# Designing a minibinder for a Bacillales cupin domain-containing protein

The target is a cupin domain-containing protein from Bacillales: MMTDRDTLDVTYPFQGVERRVLAYNDKLMLVEHLLAEGSNFPAHSHYHEQIFYILEGRVKVLCEDTEYEVKAGGSFVIPGGREHSVHAMEDTVSLDIFTPAREEYMP

The starting minibinder is: NPSSEARSRRFRAYIYQRLQRLLAKAGPDSELGREAQALIDEARAVGFVTEDEDTPEKRAILMRSFAVLGRWVAQQ

Modelled complex:
Amino acid sequence: MMTDRDTLDVTYPFQGVERRVLAYNDKLMLVEHLLAEGSNFPAHSHYHEQIFYILEGRVKVLCEDTEYEVKAGGSFVIPGGREHSVHAMEDTVSLDIFTPAREEYMP
Amino acid sequence: NPSSEARSRRFRAYIYQRLQRLLAKAGPDSELGREAQALIDEARAVGFVTEDEDTPEKRAILMRSFAVLGRWVAQQ
Repeated sequence: MMTDRDTLDVTYPFQGVERRVLAYNDKLMLVEHLLAEGSNFPAHSHYHEQIFYILEGRVKVLCEDTEYEVKAGGSFVIPGGREHSVHAMEDTVSLDIFTPAREEYMP
Repeated sequence: NPSSEARSRRFRAYIYQRLQRLLAKAGPDSELGREAQALIDEARAVGFVTEDEDTPEKRAILMRSFAVLGRWVAQQ
């Protein structure tokens, strides 16, 4: 089973968005997303607690009607159950941590 | 902004590498392999991974690349 960034075992859940699960067990999941400038991660919610960290680029997060801008070096906590969406203001690379692991993302 | 454009070039390079791997796996005689090859050829012609400047041409190639990659993965 290959787990490096250069393989084709990624998914493309939305236009301009690539998702790669980097590591997981039952309790934790680490995911990398590539978001092309202008792409959107639609509004959704999930019971999993989420932290994301912006490695490169800049996003606008709408979380329960409040907008936040998060740029490279920044992080954001989304408590479980909170509706949120993400808009890529620039070409963006993010890391996302979920607890518990998101079963629907598992390879 | 020079740092923003350098970031965009690196971003295009990630996706360009994905196209090359798709072509290697799908083969040049498959529908998606031919589409990947066409995008690779277009990308080379415009400095897609070698030039920092982020142009509308490069954006279009990038978005088409996402679409081709998404179709490949959906078929696997």

All structures and effects here come from comparing modelled interfaces, and none is measured.

## Helix 1 near the target's Leu8 and Glu18

The first candidate takes the starting design as its template and makes the swap L22W. The result is a large predicted loss. Binder Leu22 has no consistent contact with the target, yet with tryptophan there the model cannot place the binder reliably. The bulky ring may crowd its surroundings, though the contacts offer no explanation.

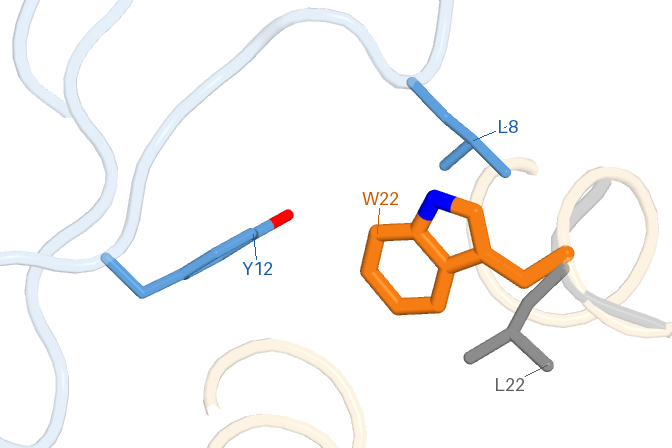
L22W laid onto the template's pose, with the old side chain in gray, the new one in orange, and target Leu8 and Tyr12 in blue. Throughout, dashed lines are the polar contacts of just the one model drawn; the text follows the consensus of the predictions, so the two can differ.

Pairing L22W with K25M also leaves predicted affinity far below the template's. Binder Lys25 only grazes target Leu8, and the variant has no dependable bound structure. Since L22W does so poorly alone, this says little about methionine.

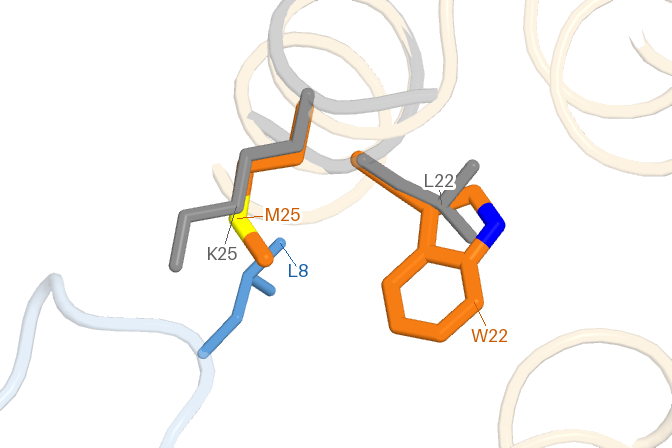
K25M and L22W laid onto the template's pose, beside target Leu8.

I15K is expected to hurt. Binder Ile15 brushes target Glu18 and Leu34, while the lysine forms a salt bridge with Glu18. Elsewhere, binder Phe11 and Val73 pick up target Val93 and Val10, respectively, and binder Met63 loses target Gln15. The new bridge may not repay the cost of drawing a charge out of water next to a leucine.

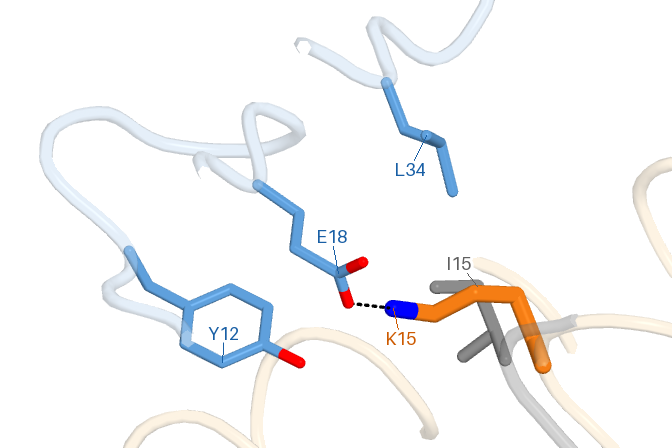
I15K with target Tyr12, Glu18 and Leu34.

## The surface around the target's Leu34 and Ala36

With F11L, the design is much less likely to bind, by the model. Binder Phe11 rests against target Leu34, Leu35, Ala36 and Asp91, and with leucine no clear binding position emerges. Leucine is hydrophobic too, so this patch probably needs the size or flat shape of the ring.

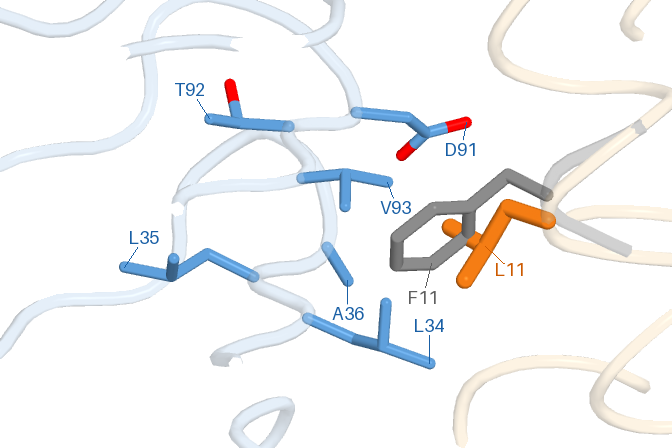
F11L laid onto the template's pose, facing target Leu34, Leu35, Ala36 and Asp91.

F11G brings a large predicted loss as well. Glycine leaves no side chain to cover the target patch, and the binder's placement becomes uncertain. Its flexible backbone could also weaken helix 1.

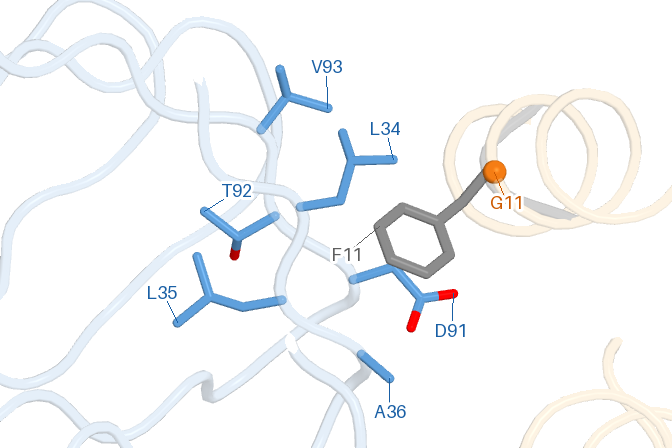
F11G overlaid on the template's pose, near target Leu34, Ala36 and Val93.

The next candidate combines F11D with R18M and is expected to reduce affinity sharply. Aspartate puts a negative charge where the ring met target Leu34 and Asp91, and methionine cannot keep binder Arg18's salt bridge to target Glu18. Either swap could explain why the model finds no convincing complex.

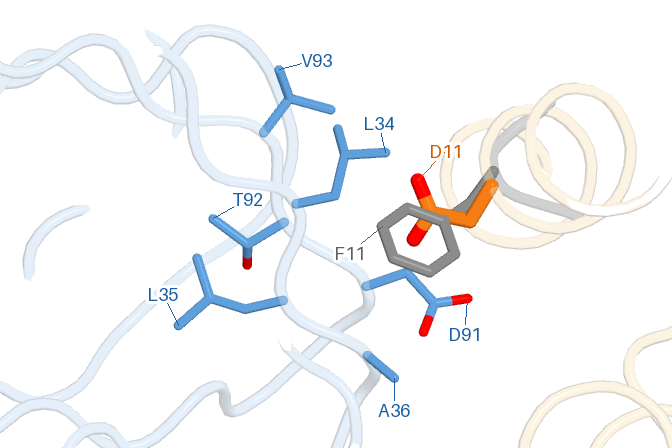
F11D laid onto the template's pose, with target Leu34, Ala36 and Asp91.

On helix 3, F66R makes predicted affinity much lower. Binder Phe66 lies against target Tyr12, Gly16, Val17 and Ala36, a largely nonpolar surface where the glycine leaves room for a ring to come close. A charged, flexible arginine is probably a poor match, although its own contacts cannot be modelled with confidence.

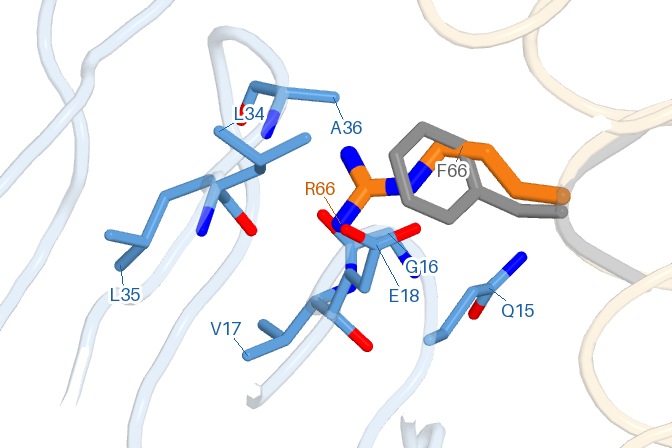
F66R overlaid on the template's pose, near target Gly16, Val17 and Ala36.

## Binder arginines facing the target's Glu18 and Asp6

R18S is expected to hurt badly. Serine is too short and lacks the charge to reproduce binder Arg18's salt bridge with target Glu18, and the model no longer settles on a bound arrangement. Because this swap comes alone, it points to Arg18 as an anchor, probably through that charge pair.

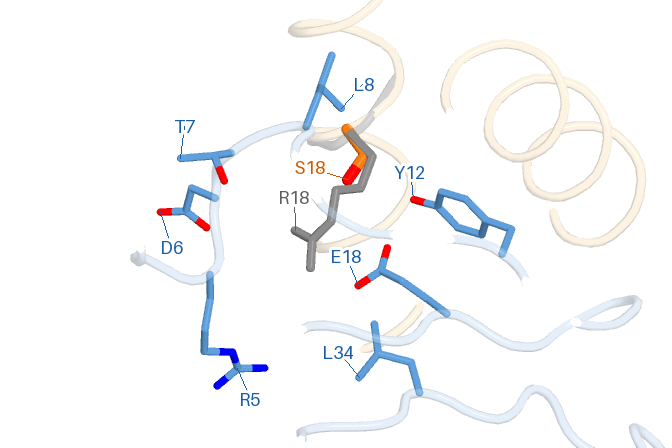
R18S laid onto the template's pose, with target Leu8, Tyr12 and Glu18.

R21K leaves predicted affinity about the same. Lysine keeps binder Arg21's hydrogen bond to the backbone of target Asp6 but gives up the packing against that residue. The contact between binder Met63 and target Gln15 also goes, suggesting that neither lost contact matters much. The starting design remains the template.

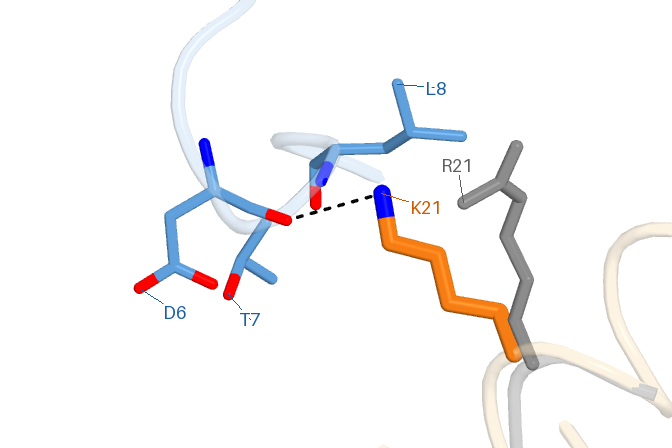
R21K beside target Asp6, Thr7 and Leu8.

## Helix 3 at the target's Tyr12

L69E gives a predicted loss. Both leucine and glutamate lean on target Tyr12, so the cost may lie in setting a charge against the aromatic ring. Binder Met63 again parts from target Gln15, but that happens without penalty in R21K and is an unlikely explanation.

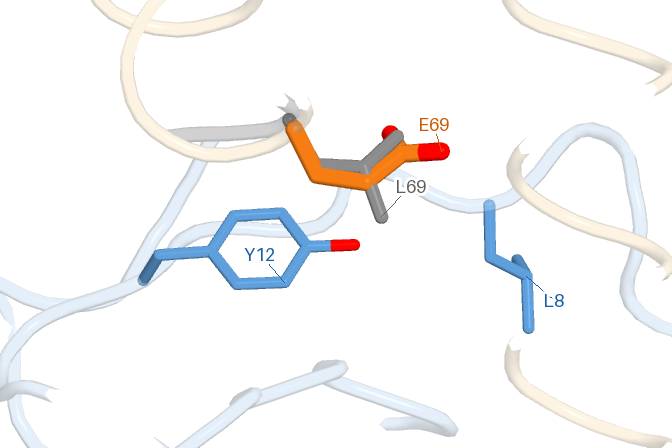
L69E with target Leu8 and Tyr12.

## The target's acidic side chains

S4R gives a predicted gain, and this candidate becomes the template. Binder Ser4 hardly reaches target Glu90. The longer arginine lies along Glu90, forms a salt bridge with target Glu37 and donates a hydrogen bond to the backbone of target Met89. These additions appear to outweigh the nearby positive charge of target Arg58. Elsewhere, binder Val73 gains contact with target Val10, while binder Arg7 stops packing against target Glu56.

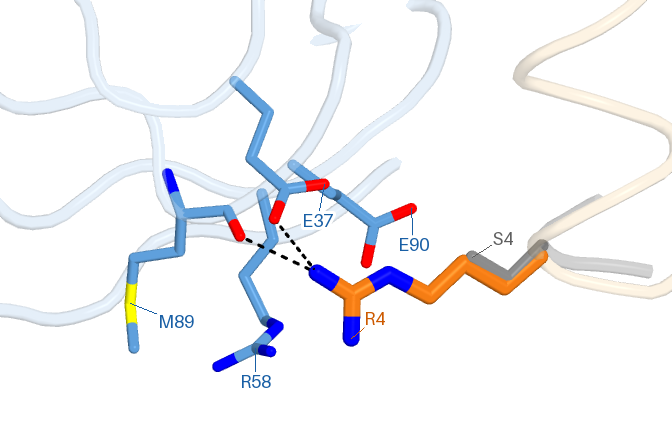
S4R among target Glu37, Arg58, Met89 and Glu90.

Adding S8Y and R59N to the new template makes it far less likely to bind, by the model. Both original binder residues hold target Asp91, Ser8 by a hydrogen bond and Arg59 by a salt bridge. Tyrosine may be too large for the serine's place, and asparagine has no charge to offer. The complex is too uncertain to interpret, and the two effects cannot be separated.

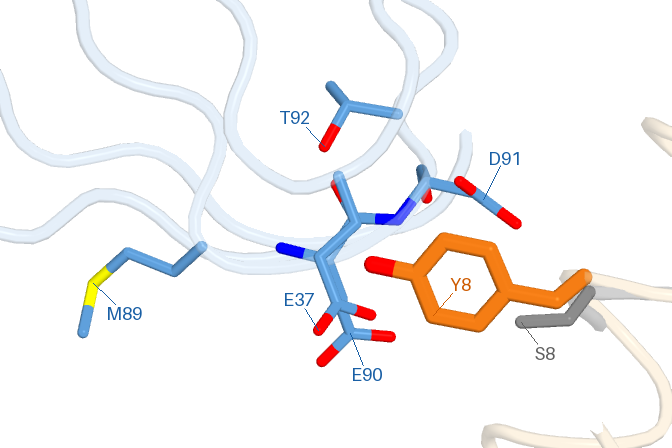
S8Y laid onto the template's pose, near target Glu37, Glu90 and Asp91.

Predicted affinity is also much lower for R10K with R18W. In the template, binder Arg10 pairs with target Glu56, while binder Arg18 bridges to target Glu18, touches Leu8 and sits near the positive Arg20. The variant has no reliable placement. Lysine could in principle keep a salt bridge and tryptophan cannot, so R18W is the likelier cause, though neither swap is tested alone.

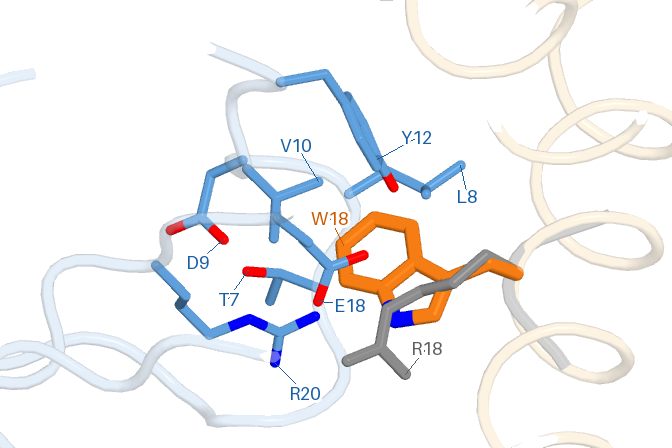
R18W overlaid on the template's pose, with target Leu8, Glu18 and Arg20.

## Packing against the target's Tyr12 and Leu34

L69N makes essentially no difference to predicted affinity, and the template keeps its leucine. Asparagine rests on target Tyr12 as leucine does. Binder position 69 therefore seems to accept a neutral polar group, which fits the idea that glutamate's charge is the problem in L69E, although the two swaps use different templates.

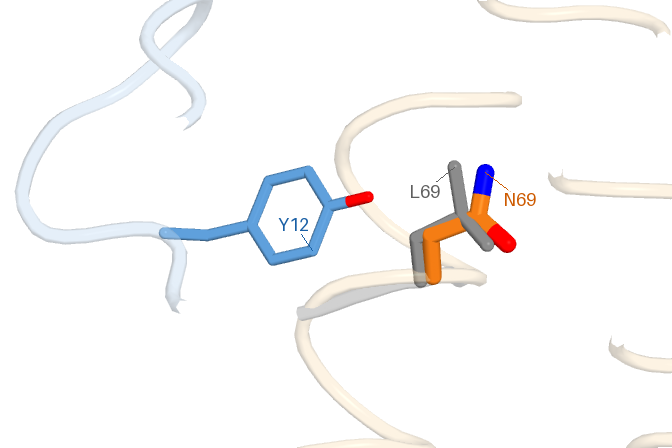
L69N next to target Tyr12.

F11T is expected to reduce affinity greatly. The small, branched threonine is unlikely to span target Leu34, Leu35, Ala36 and Asp91 as binder Phe11 does, and the model cannot tell where this variant sits. Threonine is also generally less comfortable in a helix.

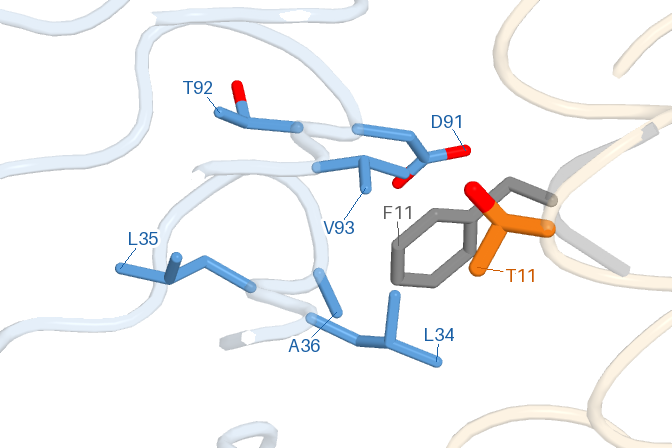
F11T laid onto the template's pose, facing target Leu34, Leu35, Ala36 and Asp91.

## Along the binding face of helices 1 and 3

Together, R4S and R18G produce a large predicted loss. The first removes the arginine that reaches target Glu37, Met89 and Glu90, and the second removes the partner of target Glu18. The starting design forms a modelled complex with Ser4, whereas this variant has no well-defined one, which again implicates the change at binder position 18.

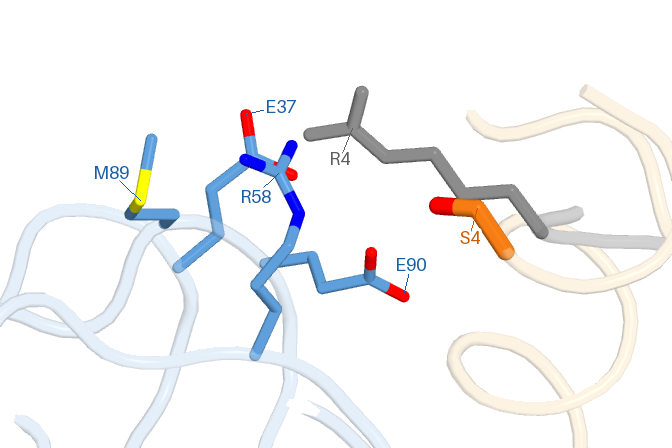
R4S overlaid on the template's pose, with target Glu37, Arg58, Met89 and Glu90.

F11L, now made on the template carrying Arg4, is once more expected to hurt severely. The binder's position is again unresolved. The extra polar contacts at the start of helix 1 apparently cannot make up for losing the ring over target Leu34 and Ala36.

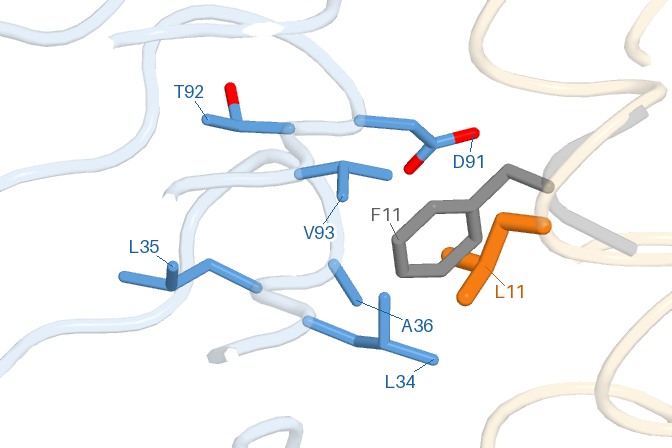
F11L laid onto the template's pose, near target Leu34, Ala36, Asp91 and Thr92.

The combination of Y14K and G70E is expected to enhance affinity, and both swaps are kept. Binder Tyr14 touches target Leu34 and Val93, while lysine retains only Leu34. On helix 3, binder Gly70 scarcely meets target Tyr12, and glutamate supplies a side chain that packs against it. That packing may help, as may another positive charge facing an acidic surface, though Lys14 shows no salt bridge. Neither swap can be credited alone.

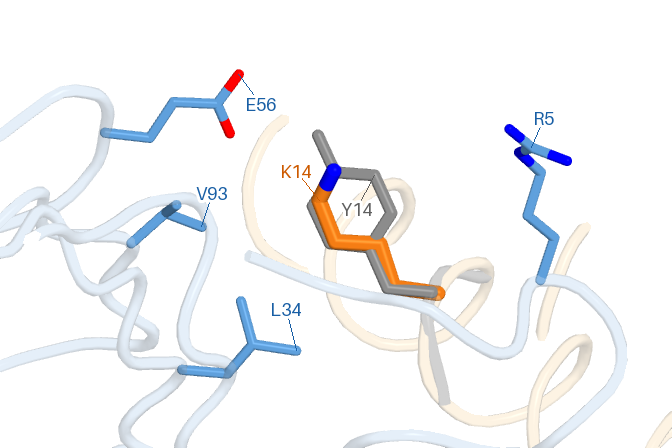
Y14K with target Arg5, Leu34, Glu56 and Val93.

## What this target wants from a binder

The best design carries S4R, Y14K and G70E. Its interface is modelled with confidence, and its predicted affinity is much higher than the starting design's.

Its sequence is: NPSREARSRRFRAKIYQRLQRLLAKAGPDSELGREAQALIDEARAVGFVTEDEDTPEKRAILMRSFAVLERWVAQQ

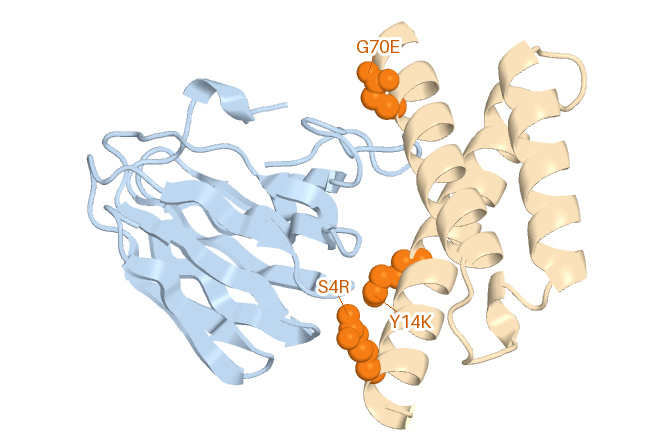
The whole final complex, with the target in pale blue, the binder in pale orange and the side chains that differ from the start as orange spheres.

The predictions favor two aromatic anchors on the binder: Phe11 over target Leu34, Leu35, Ala36, Asp91 and Thr92, and Phe66 against target Tyr12, Gly16, Val17 and Ala36. The evidence is strongest at position 11, where even leucine falls far short. At position 66, only arginine is tried.

Around those rings, the model favors long, positive side chains that reach the target's acids, especially binder Arg18 for Glu18 and binder Arg4 for Glu37. The best design also pairs its Arg7 with target Glu90, its Arg10 with target Glu56, and its Ser8 and Arg59 with target Asp91, though their individual contributions are untested. Binder Lys14 and Glu70 are favored as a pair, and there is room for lysine at position 21 or asparagine at 69.

On the binder, the predictions argue against shrinking Phe11, giving up the arginine at 18, replacing both partners of target Asp91 or putting tryptophan at 22. They also disfavor lysine at 15, arginine at 66 and glutamate at 69, each of which puts a charge in place of a hydrophobic side chain.